Minibinder design against a DUF4939 domain-containing protein

The target was a DUF4939 domain-containing protein, or one domain of it, from the rust fungus Austropuccinia psidii MF-1.

Target sequence: MKAPEFFDGTQPFKVRSFIQSCQLIFHNDTVNFSQDRKKVLYATSFLIGRAEKWMEPYLFNLTNQDPRYLLNYWTLFESQLFTLFGDPNEVR

Starting 87-residue minibinder: EIIFMNLPSTLTAEEAFNELLKELGLPPVPFKDEDDDDDDDPYVKVMRNENGRLTKLTFRTGGKLYKAFFFDDEDDEDEIDVMAISN

Modelled complex:
């Protein structure tokens, strides 16, 4: 299975394909990706540029167990990625 | 490639890096990070939180870029979880 391409946050039309590539990886390795935190960290490893800088504060506090914390929930990470870097003319 | 492992929470950044290399089956790579303002060595980049705890290592060896994330597993603070990813 191919890893996602690096995502730098400069090409909004690539957000959906980046997410889909990650989800394909997760579906093919459910043992390692049983927790959303690992899913989010996996996707984070492919962020560069603007996207990497956006995630850095969350990585700064990796032990945070707040239920609203971005690193613990894939759906929240996905939503924020679309909100911050996605195409404003597409589905929110 | 993804690797998950656990390490003792008492390891220094250099010790954790060396254990990571062993787990990945990689040859020794120089580690030179005694402080945060060292911007010259491209072999290993270290990220720490406000408490000085290791959170991330980034390094390149063998033509591959590796990123490793270090995080507490749960209330048992004797171990640190590590997720290492190569692209």

The site lay mainly on target helices bearing Leu41, Tyr42, Ser45, Phe46, Glu52, Leu59, Phe60, Leu62 and Thr63, with nearby loops supplying Phe6 and Phe33. The binder faced it mostly with its strands. All structures and binding changes here were computed, and none was observed experimentally. Each round altered the best binder so far, the parent sequence, and was ranked against it.

1. Asn49His + Phe69Ile ranked lower. In the parent sequence, loop residue Asn49 touched target Phe60, while Phe69, on strand 4, lay against target Leu41, Thr44, Ser45 and Leu59. Isoleucine may have covered that patch less well than a flat ring, but the variant could not be placed reliably.

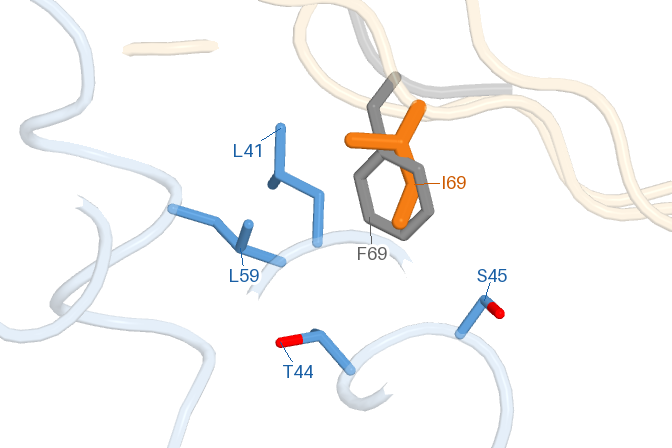
Phe69Ile beside target Leu41, Thr44, Ser45 and Leu59, with the old side chain gray, the new one orange and target residues blue. These views use one predicted model apiece and draw its polar contacts as dashes; the description keeps to bonds found in a majority of the models.

2. Phe4Gln + Phe69His ranked far lower. Phe4, on strand 1, had rested against target Asn32 and Lys38. Both substitutions made interface side chains more polar, plausibly weakening hydrophobic packing, though no dependable pose emerged to show it.

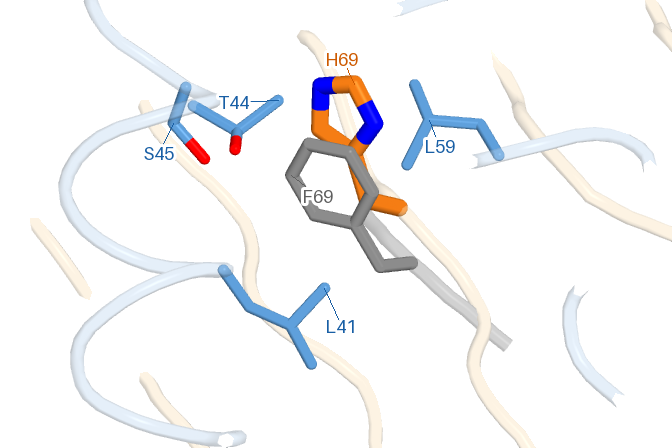
Phe69His with target Leu41, Thr44, Ser45 and Leu59.

3. Arg48Leu + Asn49Val came out lower in rank. Arg48, on strand 2, had only grazed target Phe60, which Asn49 contacted more fully. Placing greasy side chains near that ring was not enough, and the binding mode became uncertain.

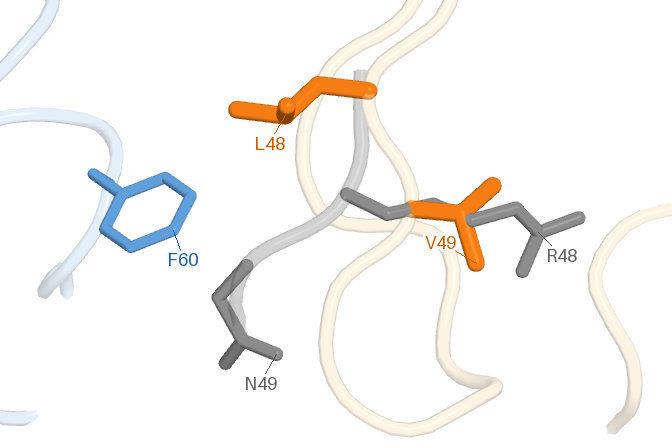
Asn49Val and Arg48Leu near target Phe60, overlaid on the parent pose.

4. With Ile2Met + Phe71Arg, the design ranked lower. Ile2, on strand 1, had met target Phe33 and Tyr42, and Phe71, on strand 4, had met target Arg37, Leu41 and Leu62. The new arginine might have been repelled by Arg37, but its placement was unresolved.

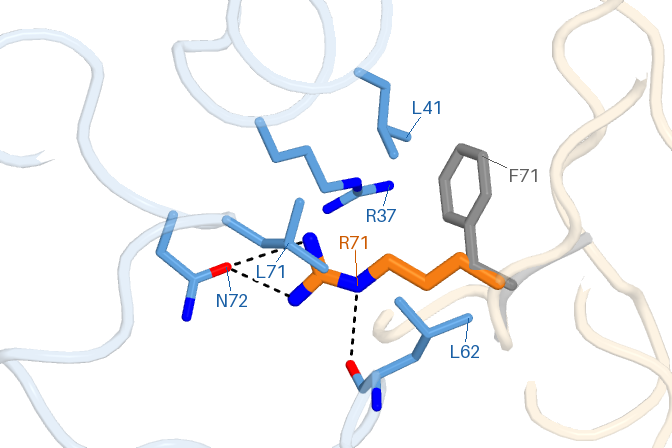
Phe71Arg with target Arg37, Leu41 and Leu62.

5. Glu50Lys + Ile85Leu ranked far lower. The first substitution reversed a loop charge at the fringe of target Phe60. The second moved the branch point of a strand 5 side chain nestled against target Tyr42, Ser45 and Phe46. Leucine may have fitted poorly there, although no trustworthy pose was available.

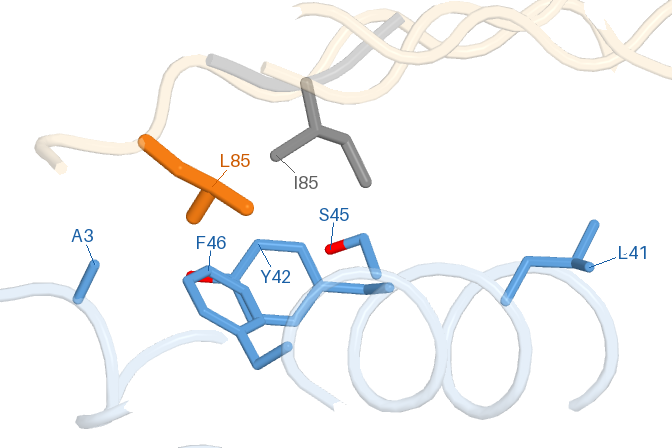
Ile85Leu among target Tyr42, Ser45 and Phe46, overlaid on the parent pose.

6. Ile2Val + Lys67Phe ranked lower, leaving the pose in doubt. Lys67, on strand 4, had hydrogen-bonded to the backbone of target Ser45 and Leu47, which a phenylalanine side chain cannot do. Valine also offered less surface to target Phe33 and Tyr42, so either loss could have mattered.

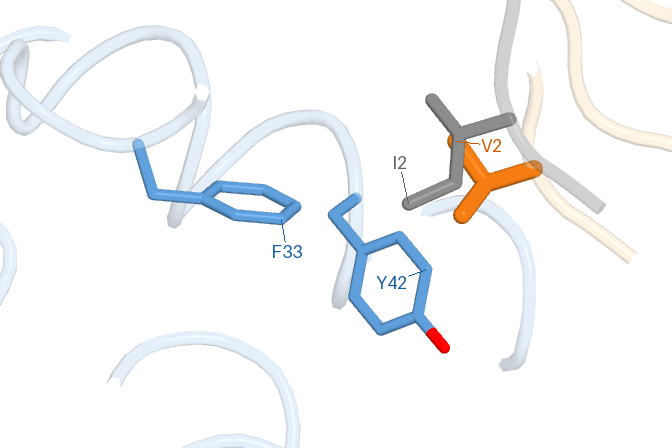
Ile2Val beside target Phe33 and Tyr42.

7. Thr55Val + Ile85Val ranked higher and became the parent sequence. Val55, on strand 3, kept threonine's contact with target Leu62 while replacing a hydroxyl with a methyl, a likely better match for leucine. The smaller Val85 still reached target Tyr42, Ser45 and Phe46. Binder Lys67 also gained a salt bridge to target Glu52.

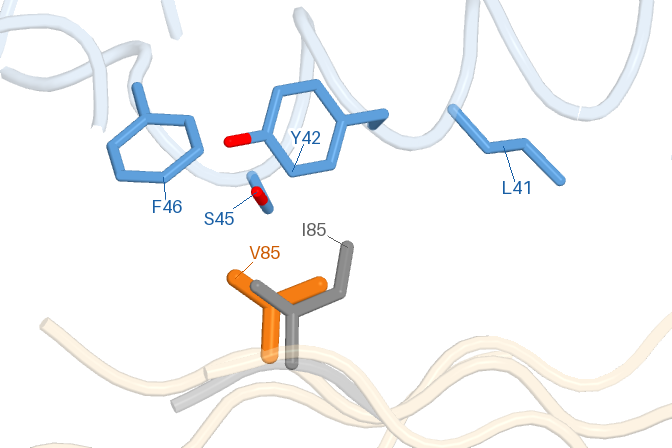
Ile85Val with target Leu41, Tyr42, Ser45 and Phe46.

8. For Lys56Arg + Phe69Lys, the rank was far lower. Lys56, on strand 3, had formed a salt bridge with target Glu52. Arginine preserved that charge, whereas Lys69 brought a new one to target Leu41 and Leu59. That seemed the harsher change, but without a credible pose this remained conjecture.

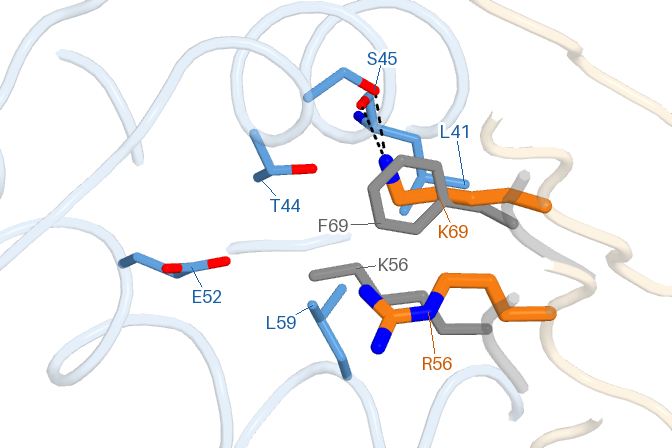
Phe69Lys and Lys56Arg with target Leu41, Thr44, Ser45, Glu52 and Leu59.

9. Arg48Lys + Phe69Lys ranked lower. Lys48 skimmed target Phe60 as arginine had. Lys69 hydrogen-bonded to target Thr44 and Ser45 and still touched Leu59, but no longer covered Leu41, and binder Phe4 lost target Lys38. The polar bonds apparently did not repay the lost ring packing.

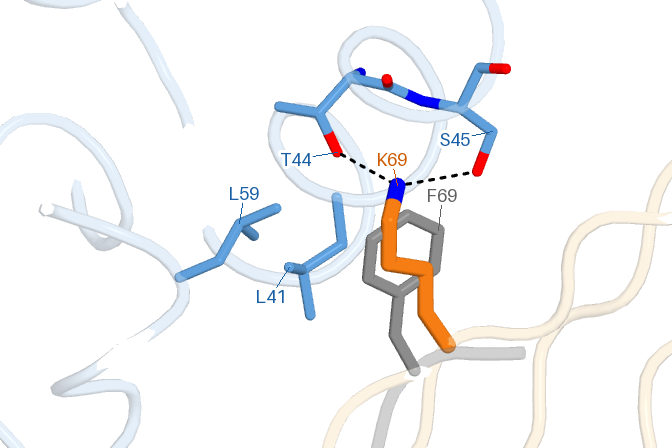
Phe69Lys with target Leu41, Thr44, Ser45 and Leu59.

10. Ile2Val + Met83Phe placed lower in the ranking. The shorter Val2 held target Tyr42 but lost Phe33. On strand 5, Phe83 met target Leu41 and Tyr42 just as methionine had, so its bulk brought no new partner. A gained contact between binder Asn49 and target Phe60 did not rescue the pair.

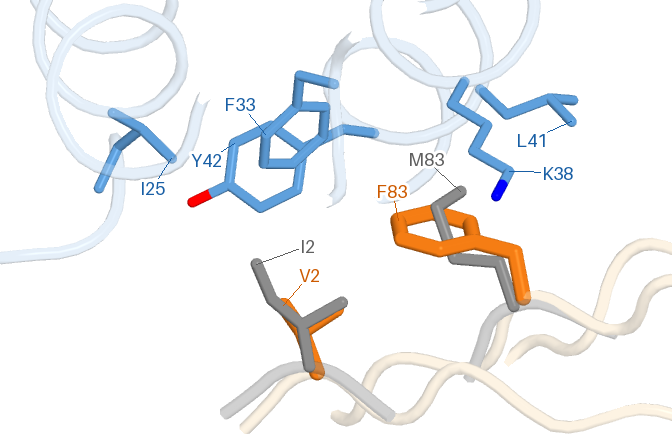
Met83Phe and Ile2Val with target Phe33, Lys38, Leu41 and Tyr42.

11. Val55Asp + Phe69Leu ranked far lower, with no reliable placement. Aspartate put a charge where valine had touched target Leu62, and leucine removed the ring facing target Leu41 and Leu59. Both could have weakened this hydrophobic stretch.

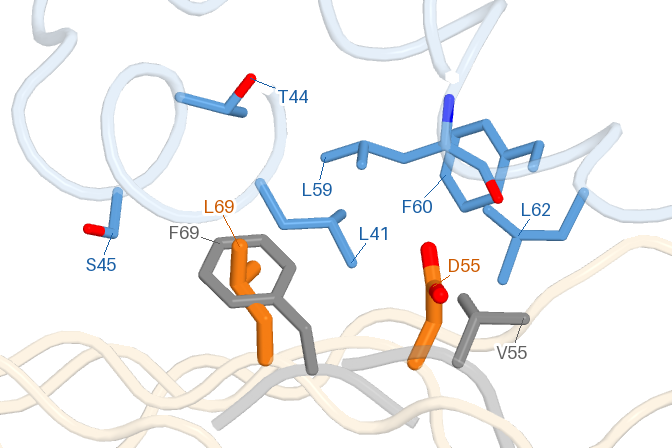
Phe69Leu and Val55Asp with target Leu41, Leu59, Phe60 and Leu62.

12. Asn49Asp + Met83Phe ranked lower. Asp49 settled against target Phe60, which asparagine only brushed in this parent. Phe83 kept target Tyr42 but lost Leu41, suggesting that a rigid ring adapted less well than flexible methionine.

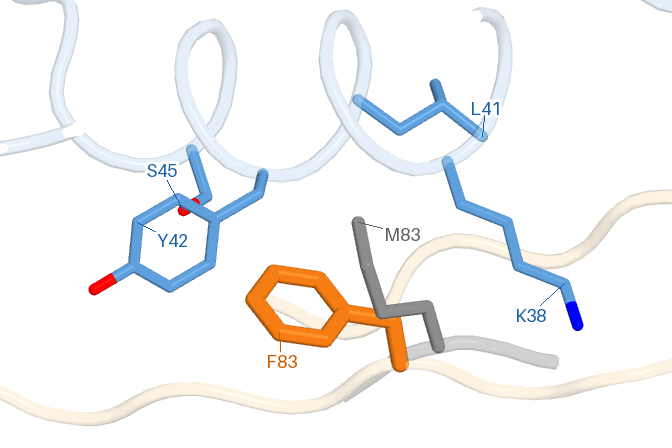
Met83Phe with target Lys38, Leu41, Tyr42 and Ser45.

13. Met47Leu + Phe71Gln ranked higher and was carried forward. On strand 2, binder Leu47 retained target Phe60 but gave up Glu56 and Leu59. Gln71 kept target Leu41, dropped Lys38 and hydrogen-bonded to Arg37, so a neutral polar group may have suited this charged edge. Elsewhere, binder Asn49 gained target Phe60 and binder Leu65 gained target Phe6, while binder Phe4 lost target Phe33.

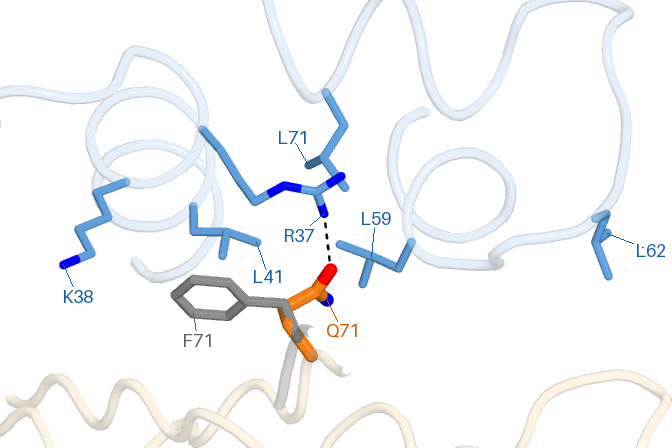
Phe71Gln with target Arg37, Lys38, Leu41 and Leu62.

14. Glu50Pro + Gly62Glu also ranked higher, giving the next parent sequence. Neither loop position had touched the target consistently. Pro50 now lay against target Phe60, as did binder Val55, while binder Glu62 still had no stable partner. Proline packs well on aromatic rings and may have stiffened the loop. The gain came despite loss of the bond from Gln71 to target Arg37.

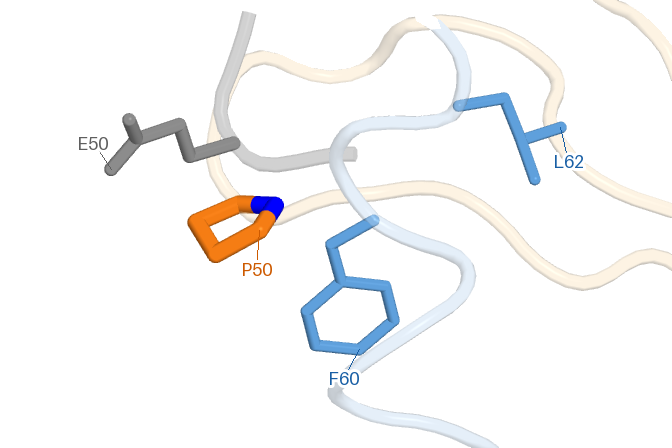
Glu50Pro with target Phe60 and Leu62.

15. Asn49Asp + Asp72Glu ranked higher and was kept. Asp49 stayed on target Phe60, trading a hydrogen bond to its backbone for one to target Thr63. On strand 4, Glu72 kept aspartate's contact with Thr63 and added a backbone-to-backbone hydrogen bond with target Leu62 and a backbone hydrogen bond to target Gln65. Binder Arg53 reached Thr63 and binder Phe69 reached Leu62, although Val55 left Phe60. This end of the interface appeared better secured, and the result suggested that Asp49 had not been the liability in round 12.

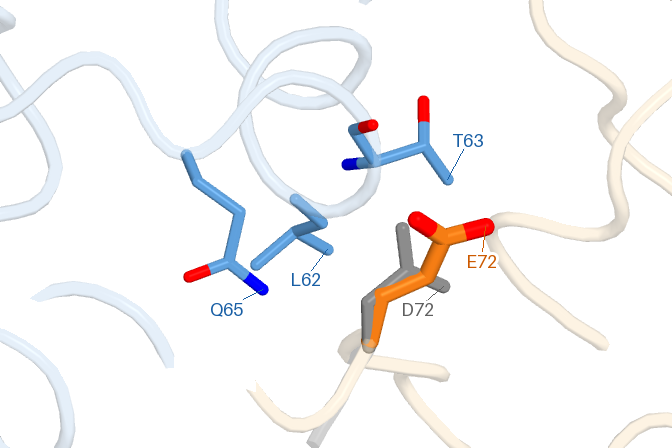
Asp72Glu with target Leu62, Thr63 and Gln65.

16. Thr12Ser + Met83Phe ranked lower. Binder loop position 12 made no lasting target contact in either form. Phe83 retained target Leu41 and Tyr42 but lost methionine's contact with Lys38. Farther away, binder Asp49 and Arg53 lost their links to target Thr63, and Phe69 left target Leu62, perhaps because the binder had shifted.

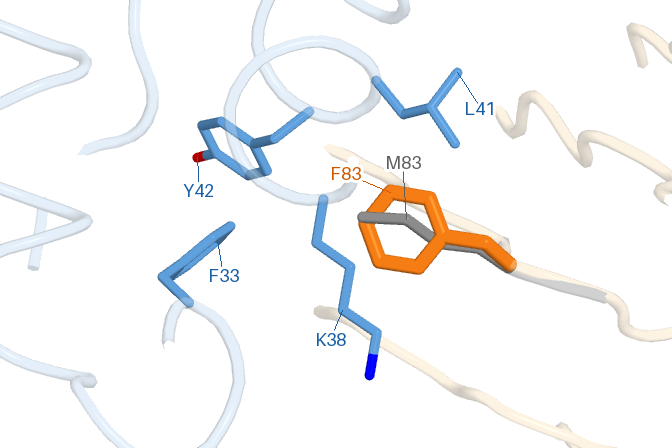
Met83Phe with target Phe33, Lys38, Leu41 and Tyr42.

17. The Ser9Ala + Lys67Arg variant ranked lower. Binder loop position 9 remained without a steady partner. Arg67 touched target Phe6 and still bonded to the Ser45 backbone, but lost the target Leu47 hydrogen bond and the Glu52 salt bridge. The same Thr63 and Leu62 contacts vanished as in round 16. Positive charge alone did not seem sufficient here.

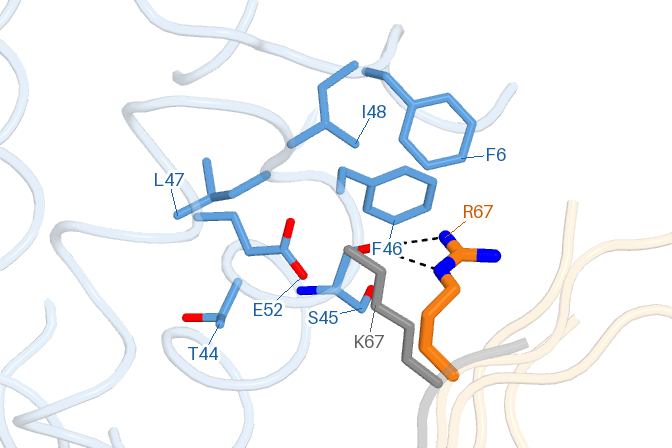
Lys67Arg with target Phe6, Ser45, Leu47 and Glu52.

18. Lys67Arg + Met83Phe ranked far lower. Arg67 kept the backbone bonds to target Ser45 and Leu47 this time, yet again missed Glu52. Phe83 lost target Lys38, and the same Thr63 and Leu62 contacts disappeared. The costs of the bulkier side chains may have added up.

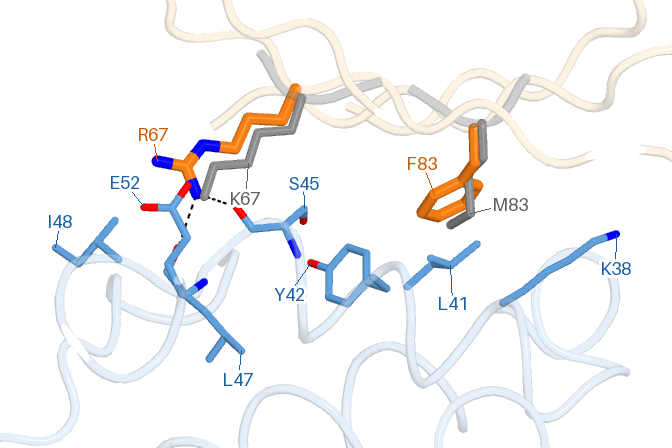
Lys67Arg and Met83Phe with target Lys38, Leu41, Tyr42, Ser45, Leu47 and Glu52.

The best design came from round 15 and carried Met47Leu + Asn49Asp + Glu50Pro + Thr55Val + Gly62Glu + Phe71Gln + Asp72Glu + Ile85Val. It ranked far higher than the start, with a confidently predicted interface.

Final sequence: EIIFMNLPSTLTAEEAFNELLKELGLPPVPFKDEDDDDDDDPYVKVLRDPNGRLVKLTFRTEGKLYKAFFQEDEDDEDEIDVMAVSN

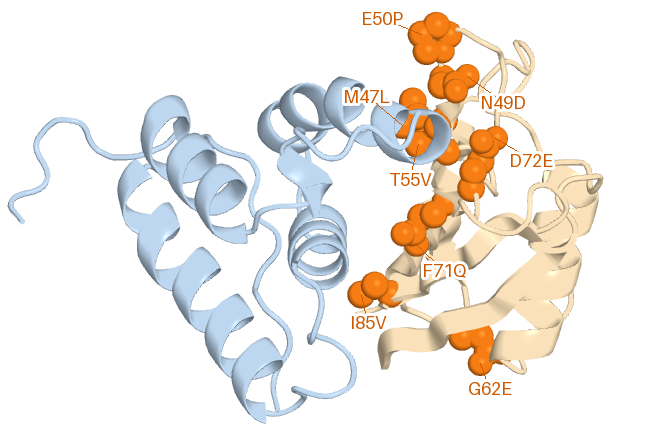
The final complex, with the target pale blue, the binder pale orange and side chains that differ from the start as orange spheres.

Because substitutions came in pairs, individual preferences remained inferences. At the center, the predictions favored binder Phe69 over target Leu41, Leu59 and Leu62, since every variant replacing it ranked lower. They also favored flexible Met83 by target Leu41 and Tyr42, compact Val85 by target Tyr42 and Phe46, and Ile2 reaching target Phe33. Binder Leu47, Pro50 and Val55 supplied nonpolar cover around target Leu59 and Phe60.

For polar contacts, the predictions favored binder Lys67 against the target Ser45 and Leu47 backbone, joining Lys56 at target Glu52. Neutral Gln71 and acidic Asp49 and Glu72 suited the region around target Leu62 and Thr63. The changes to avoid, on these predictions, were removing the ring at binder position 69, adding one at 83, replacing Lys67 even with arginine and, more tentatively, placing a negative charge at 55 or a positive one at 71.